Our target is the endolytic peptidoglycan transglycosylase RlpA, from Gammaproteobacteria.

Target sequence: MKKLIILMTYAGSLVFTGLPSVALAEETGIAAYYSNVFQGRKTACGDRYDKDALTAAHNTYPCGTQVRVTNLENNRSVIVTVNDRGPSTPGRIIDLSHRAAQELGYLKKGLARVKVEAVSSPEEKP

Starting minibinder: QVTEEERRVRRERFKEASEEFAERIEEVIESGGADDDDEEAVGLVILLINLLDLYLFLKSQEQ

Here is the predicted structure of the unmutated complex.
């Protein structure tokens, strides 16, 4: 009886595992970038894609979220704003604007292994 | 979690990108594939990467 109640309490706490674990959301995976053919086309967040802006597509960060993307091959990073949904390809976690991919140095390769982490706190600077 | 707006946007992108890709492939064929410009080749590969991703999304939405 006592051990079963403790187990159910801990299982309930595990369902609430969002408690502090979401404070440092971070993931690694493959980034691609938008073809220039999409310039000026609508995004899923109500924006229009601008190849010269620092923006990204991501499936779970809310529209308007700022994230830091680091190219793990050269340690360059940029801060981008999520303004679109996608990608859907397994293993790919983010698609970047042309400018963001240029600053990360992977335009010719087309793909990069990246780390993505939310910019926490309003005090963090771009 | 996919919204109707996301489905509509990605369907429109797929249509437009498919038409652009077909046009670019026709240009390559008419030129005999003799273009040695790395930037054009990269641009075509990036377009294809984006097209495949849109295709996978749309296939996943079929029921």
């Amino acid at each position: 009886m006592k051990k079963l109640i403790i187990l159910m309490t801990y299982a309930g706490s595990l369902v609430f595992t969002g408690l502090p674990s979401v404070a440092l959301a971070e993931e690694t995976g493959i980034a691609a970038y938008y073809s220039n053919v999409f310039q000026g086309r609508k995004t899923a967040c109500g924006d229009r894609y601008d190849k010269d802006a620092l923006t990204a597509a991501h499936n779970t960060y809310p529209c308007g979220t700022q994230v830091r993307v680091t190219n793990l091959e050269n340690n360059r990073s940029v801060i981008v704003t999520v303004n679109d949904r996608g990608p859907s390809t397994p293993g790919r976690i983010i698609d970047l604007s042309h400018r963001a991919a240029q600053e990360l140095g992977y335009l010719k390769k087309g793909l990069a292994r990246v780390k993505v982490e939310a910019v926490s706190s309003p005090e963090e600077k771009p | 979690q996919v919204t109707e707006e996301e489905r509509r946007v990605r369907r429109e992108r797929f249509k437009e990108a498919s038409e652009e890709f077909a046009e670019r492939i026709e240009e390559v064929i008419e030129s005999g594939g003799a273009d040695d410009d790395d930037e054009e080749a990269v641009g075509l590969v990036i377009l294809l990467i984006n097209l495949l991703d849109l295709y996978l999304f749309l296939k996943s939405q079929e029921q």

Every structure and every change in binding here comes from computer prediction, and none has been measured in the lab.

## R13K

The R13K variant shows poorer predicted binding than its parent, the starting design. R13, on the binder's first helix, lies against the target's F38, forms a salt bridge with D84 and hydrogen-bonds to the backbone of K42. Lysine keeps the F38 contact and the salt bridge but drops the hydrogen bond. So charge alone apparently cannot replace arginine's broad, branched tip.

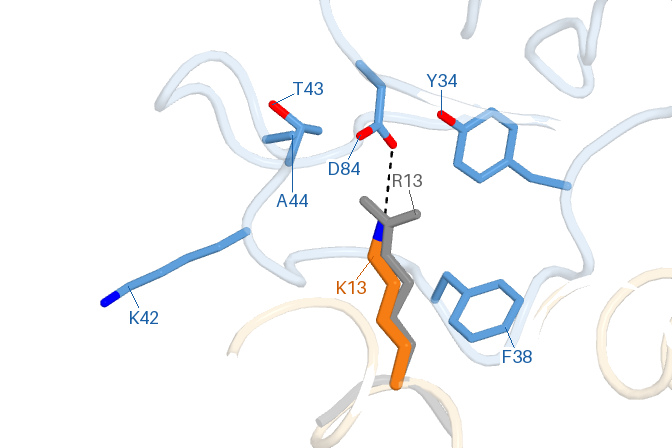
R13K near the target's F38, K42 and D84, with the old side chain gray, the new one orange and target residues blue. Throughout, dashed lines are the polar contacts of just the one model drawn; the text counts only contacts that most of the models share.

## E6Y and D53H

Pairing E6Y with D53H is likely, relative to the parent, very detrimental to binding. On the first helix, E6 rests against the target's A44 and R85. On the second, D53 hydrogen-bonds to the target's S88 and T89. The variant has no reliable modelled placement, so we cannot read its contacts or divide the blame.

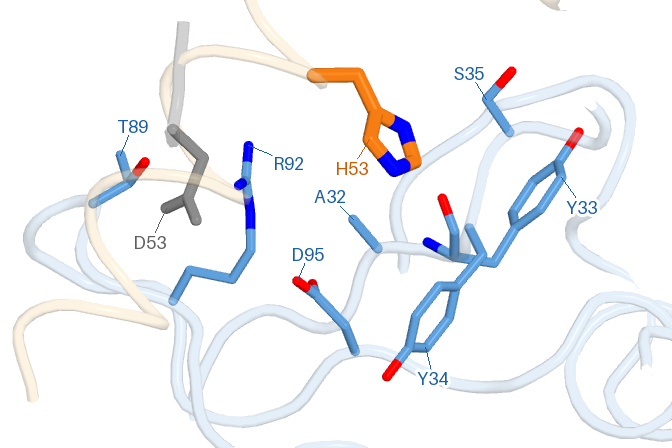
D53H, laid onto the parent's pose, near the target's T89, R92 and D95.

## R13A and F57N

All told, the variant with R13A and F57N is predicted to bind far more weakly. Alanine removes nearly all of the side chain that reached the target's F38, K42 and D84, while asparagine replaces a second-helix ring that leaned on the target's S88. No dependable complex emerges, and either loss could be responsible.

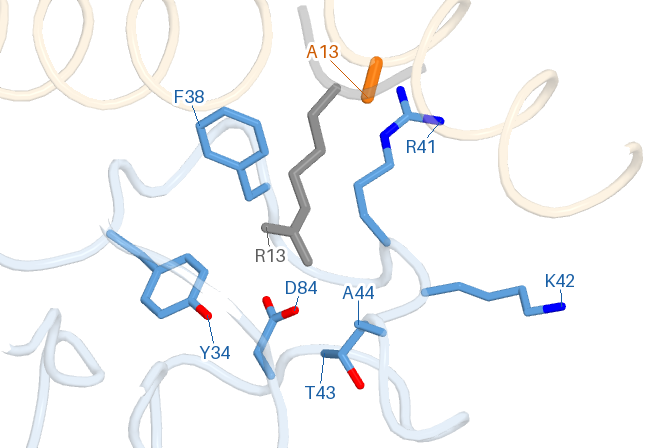
R13A near the target's F38, K42 and D84.

## L47M and N50D

It seems from the prediction that the variant with L47M and N50D binds less strongly than the parent. Both swaps are on the second helix. Methionine gives up leucine's contact with the target's V37 and only grazes S35.

N50 hydrogen-bonds to the target's Y33 backbone and sits against Y34 and F38. Aspartate bonds to the S35 backbone instead, keeps F38 and gains a salt bridge with R92, but loses Y34 and brings negative charge close to D95. That repulsion may matter, though neither swap is tested alone.

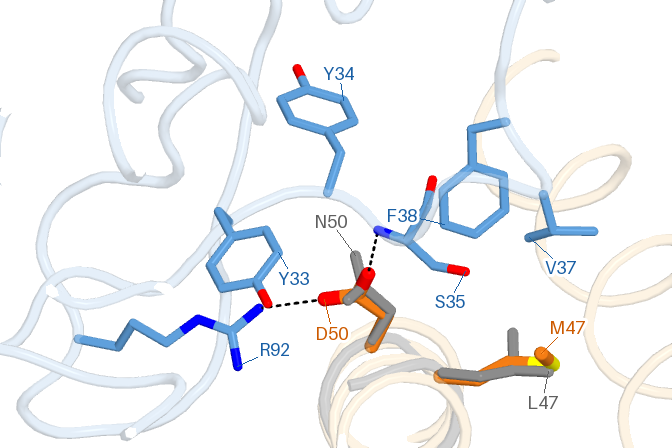
N50D and L47M near the target's Y33, S35, V37, F38 and R92.

## E16L

Think of E16L as a predicted upgrade to binding. E16, on the first helix, forms a salt bridge with the target's R41. Leucine gives that up, yet stays against R41 and also reaches V37. An exposed salt bridge is often worth little, and covering valine and arginine's hydrocarbon stem plausibly pays more. This variant becomes the parent.

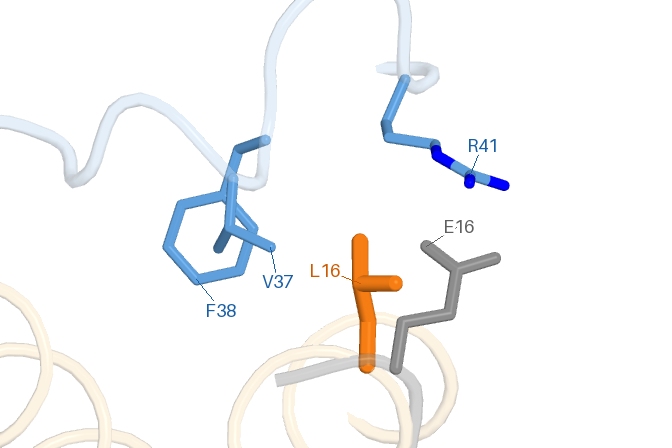
E16L near the target's V37, F38 and R41.

## D53A

Taken alone, the D53A variant may well bind far less tightly than the parent in the prediction. Look at what D53 does in our current parent: it nestles against the target's P87, hydrogen-bonds to the S88 and T89 backbone and to T89's side chain, and forms a salt bridge with R92. Alanine can make none of those bonds, and the binder no longer finds a convincing position. We can infer that this aspartate is an anchor, despite the target's like-charged D95 nearby.

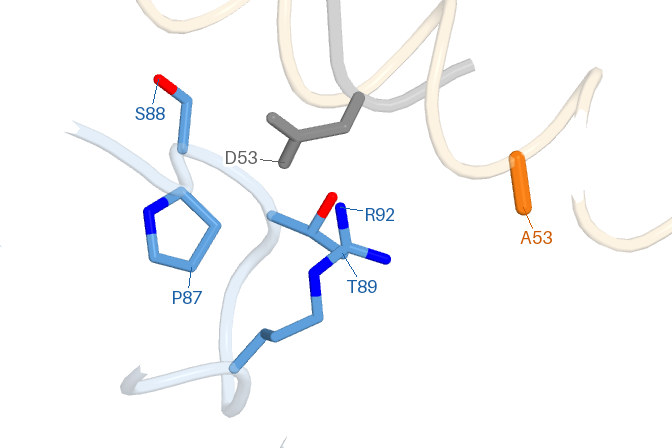
D53A, laid onto the parent's pose, near the target's P87, S88, T89 and R92.

## V9I and V42M

The variant with V9I and V42M shows essentially unchanged predicted binding. The binder's position 9, on the first helix, still meets the target's T43, and its position 42, on the second, still meets K108. The larger side chains find no new partners, while the binder's E6 loses the target's A44 and R10 loses its bond to S88. We keep the parent.

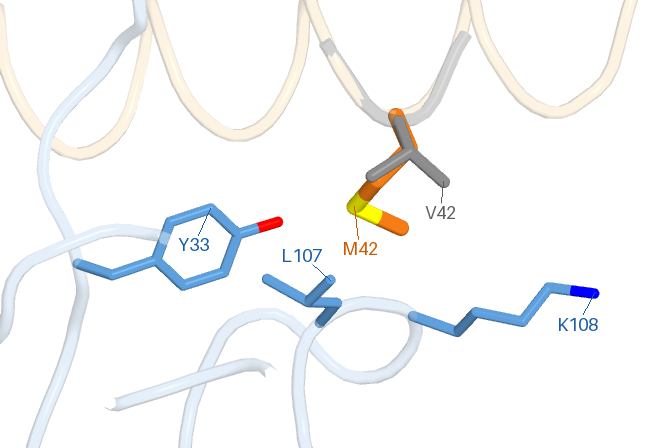
The binder's V42M near the target's Y33, L107 and K108.

## V45I and I49L

Combining V45I with I49L is likely, relative to the parent, neutral for binding. On the second helix, position 45 has no lasting target contact with either side chain, and position 49 meets the target's L111 with both. These conservative swaps seem to preserve that hydrophobic contact, although the binder's R10 loses a hydrogen bond to the target's R85 backbone. Neither is carried forward.

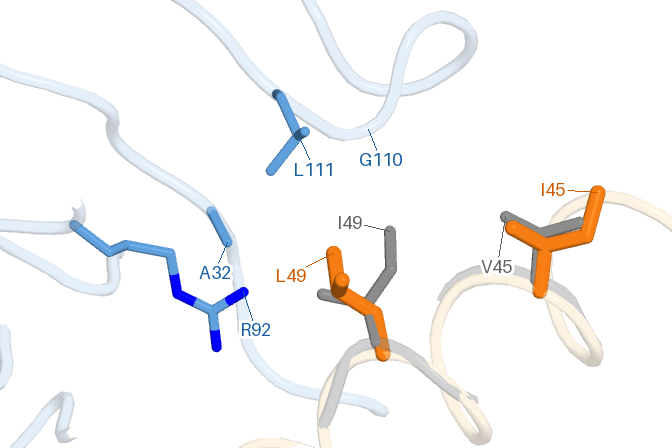
I49L and V45I near the target's A32, R92, G110 and L111.

## A17L

All told, the A17L variant is expected to bind much more weakly. A17, on the first helix, sits against the target's F38. Leucine keeps that contact and adds V37, while the binder's R10 loses its bond to the R85 backbone. Those changes hardly explain so large a drop. Perhaps there is only room for a small side chain here, and leucine disturbs the helix's fit.

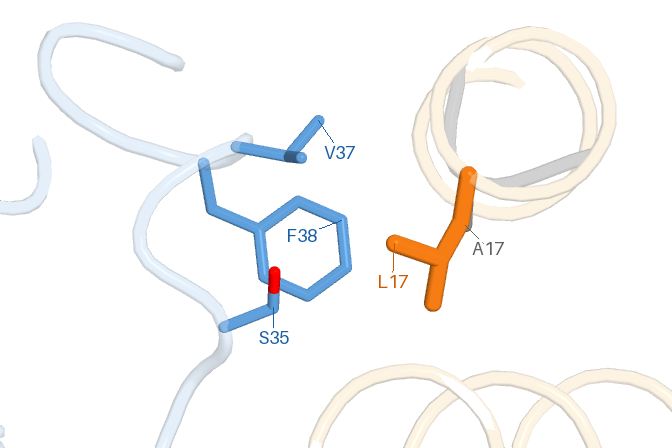
A17L near the target's S35, V37 and F38.

## L56I

It seems that the L56I variant binds about as strongly as the parent in the model. L56, late in the second helix, touches the target's T89. Isoleucine touches both T89 and S88, and the binder's V9 picks up the target's K42. The extra contacts bring no evident benefit, so leucine stays.

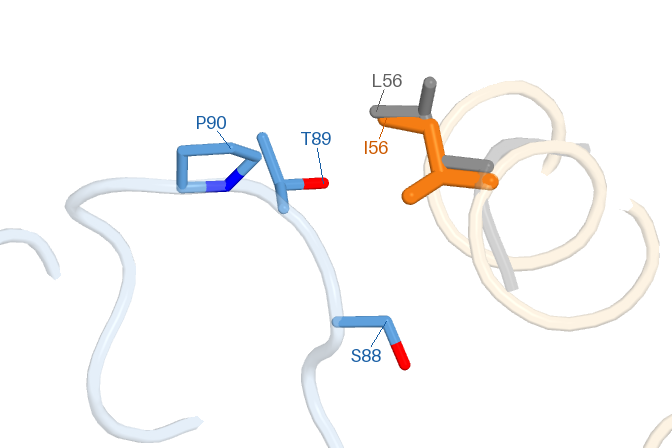
L56I near the target's S88, T89 and P90.

## V9I

Think of V9I, now by itself, as a neutral swap for predicted binding. Isoleucine meets the target's T43 just as valine does. Again the binder's E6 loses the target's A44 and R10 loses its bond to S88, which suggests that those contacts are dispensable. The parent stands.

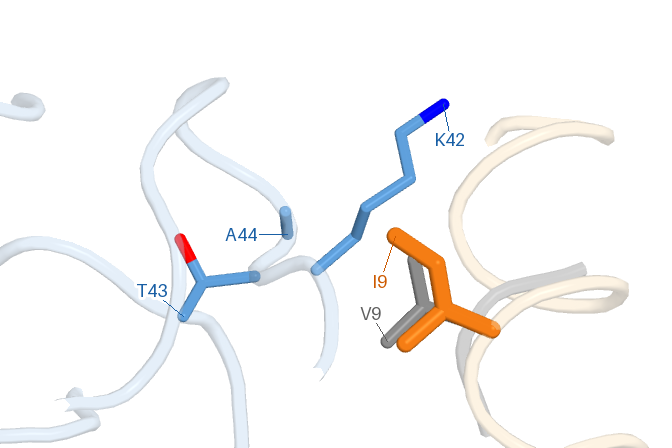
V9I near the target's K42, T43 and A44.

## E20Y and D53E

Taken together, E20Y and D53E may well leave the modelled binding far weaker than the parent's. Tyrosine, on the first helix, meets the target's V37 as glutamate did. E53 keeps the salt bridge with the target's R92 but loses the hydrogen bonds to S88 and T89. The binder's N50 and L56 also lose the target's Y34 and T89, respectively. Glutamate is probably too long to fit this loop, though we cannot exclude a cost from tyrosine.

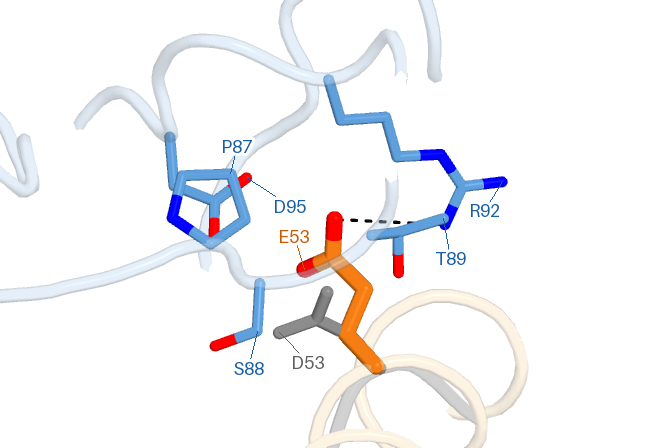
D53E near the target's P87, S88, T89, R92 and D95.

## E20L

The E20L variant shows much the same computed binding as the parent. Leucine takes over glutamate's contact with the target's V37, and the binder's L47 settles against that valine too. So the charge at position 20 appears unnecessary, but a hydrophobic replacement earns nothing. We stay with E20.

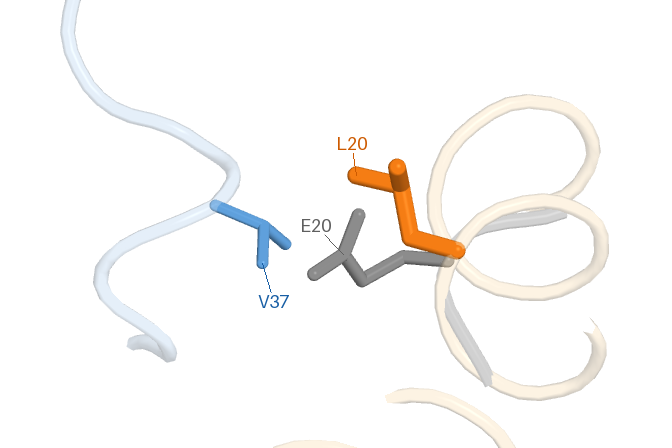
E20L beside the target's V37.

## E5A and R10L

The combination of E5A and R10L is likely, relative to the parent, detrimental to binding. Both are early in the first helix. E5 only brushes the target's T43 and A44, and alanine falls out of contact. R10 hydrogen-bonds to the target's S88 and the R85 backbone, whereas leucine merely skims R85. Each bond has vanished before without harm, but losing both may cost something. The swaps are not separated, so that remains an inference.

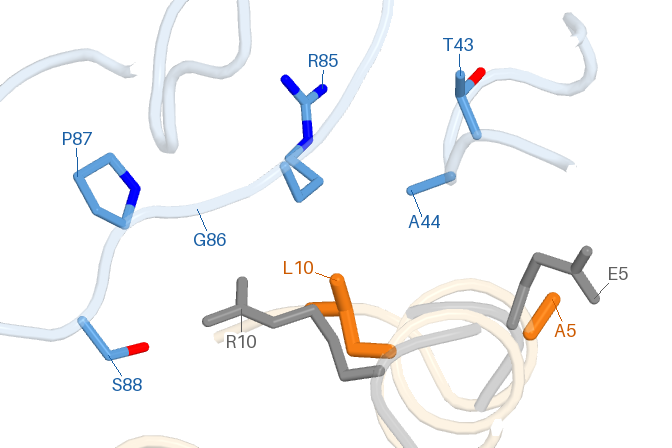
R10L and E5A near the target's T43, A44, R85 and S88.

## E5Q and R13M

All told, the variant with E5Q and R13M is predicted to bind about as well as the parent. Methionine loses arginine's links to the target's D84 and K42, but lies against Y34 as well as F38. Meanwhile, the binder's Q5 and N50 gain hydrogen bonds to the backbone of the target's A44 and S35, respectively. Flexible aromatic contact, the new bonds, or both may make up the loss. Neither swap is kept.

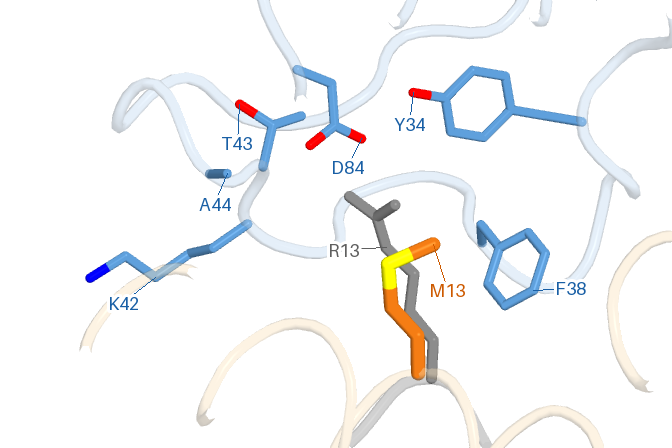
R13M near the target's Y34, F38, K42 and D84.

## L47M and D53A

It seems that the variant with L47M and D53A binds far less strongly than the parent, and the prediction cannot place it with any certainty. L47 has only glancing contact with the target's S35 and V37 in this parent. We have seen D53A do comparable damage alone, presumably by removing the bonds to the target's S88, T89 and R92, and methionine offers no rescue.

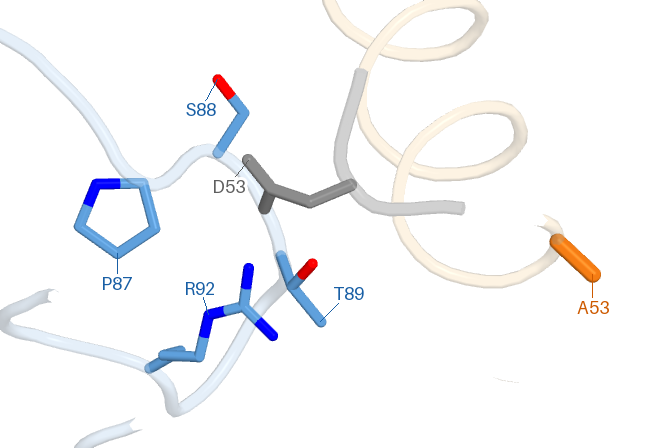
D53A, laid onto the parent's pose, near the target's P87, S88, T89 and R92.

## R13L

Think of R13L as a large predicted downgrade to binding. Leucine touches the target's F38 and R41 but cannot bond to D84 or K42. Further along the helix, the binder's E6, V9 and R10 lose the target's R85, T43 and S88, respectively. Unlike methionine, this shorter, branched side chain does not reach the target's Y34, and it has no Q5 to help. Hydrophobicity alone is apparently not enough here.

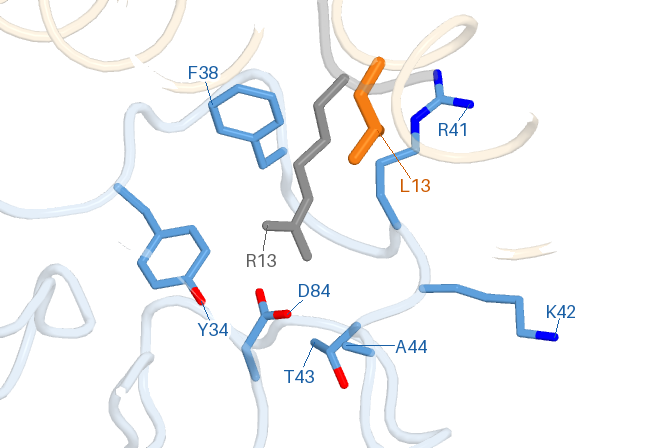
R13L near the target's Y34, F38, R41, K42 and D84.

## R10K and D35I

Taken as a pair, R10K and D35I may well make the modelled binding tighter than the parent's. Lysine keeps the hydrogen bond to the target's R85 backbone and lets go of S88, while the binder's V9 gains contact with the target's K42. Position 35, in the binder's loop, makes no lasting target contact before or after. The contacts do not really explain the gain, and we cannot credit either swap alone. Both are carried forward.

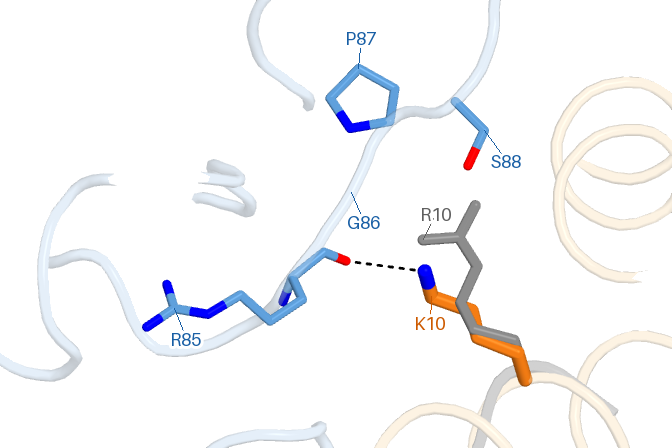
R10K near the target's R85, G86, P87 and S88.

That gives us the best design overall, carrying E16L, R10K and D35I, with a confidently modelled interface and far better predicted binding than the start.

Final sequence: QVTEEERRVKRERFKLASEEFAERIEEVIESGGAIDDDEEAVGLVILLINLLDLYLFLKSQEQ

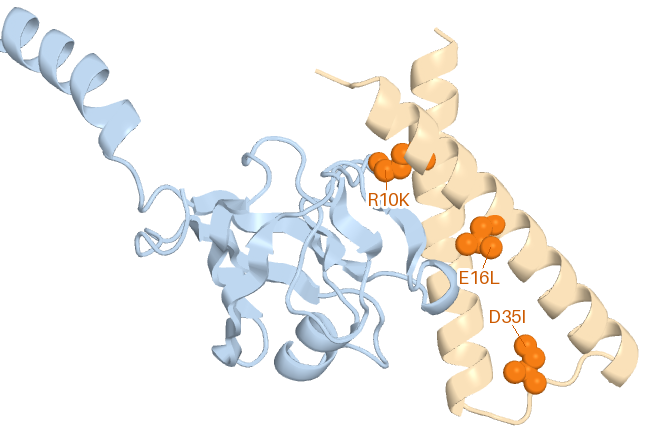
The final complex, with the target pale blue, the binder pale orange and the side chains that differ from the start as orange spheres.

So what does this target want? The predictions favor aspartate at binder position 53, bonded into the target's S88 and T89 loop beside R92. At 13 they favor arginine, spanning the target's F38, K42 and D84, with methionine matching it when accompanied by Q5. They prefer a small alanine at 17, against the target's F38, and leucine over glutamate at 16, covering V37 and R41.

With less certainty, they favor a long hydrogen-bond donor at binder position 10, facing the target's R85 backbone, and a neutral asparagine at 50, beside Y33, Y34 and F38. Hydrophobic side chains at binder positions 9, 42, 49 and 56 tolerate the conservative swaps tried, and 20 accepts glutamate or leucine.

The predictions argue against replacing the binder's D53, even with another acid, against lysine or leucine at 13, and against bulk at 17. They also caution us against assuming that one more contact or salt bridge makes a better binder.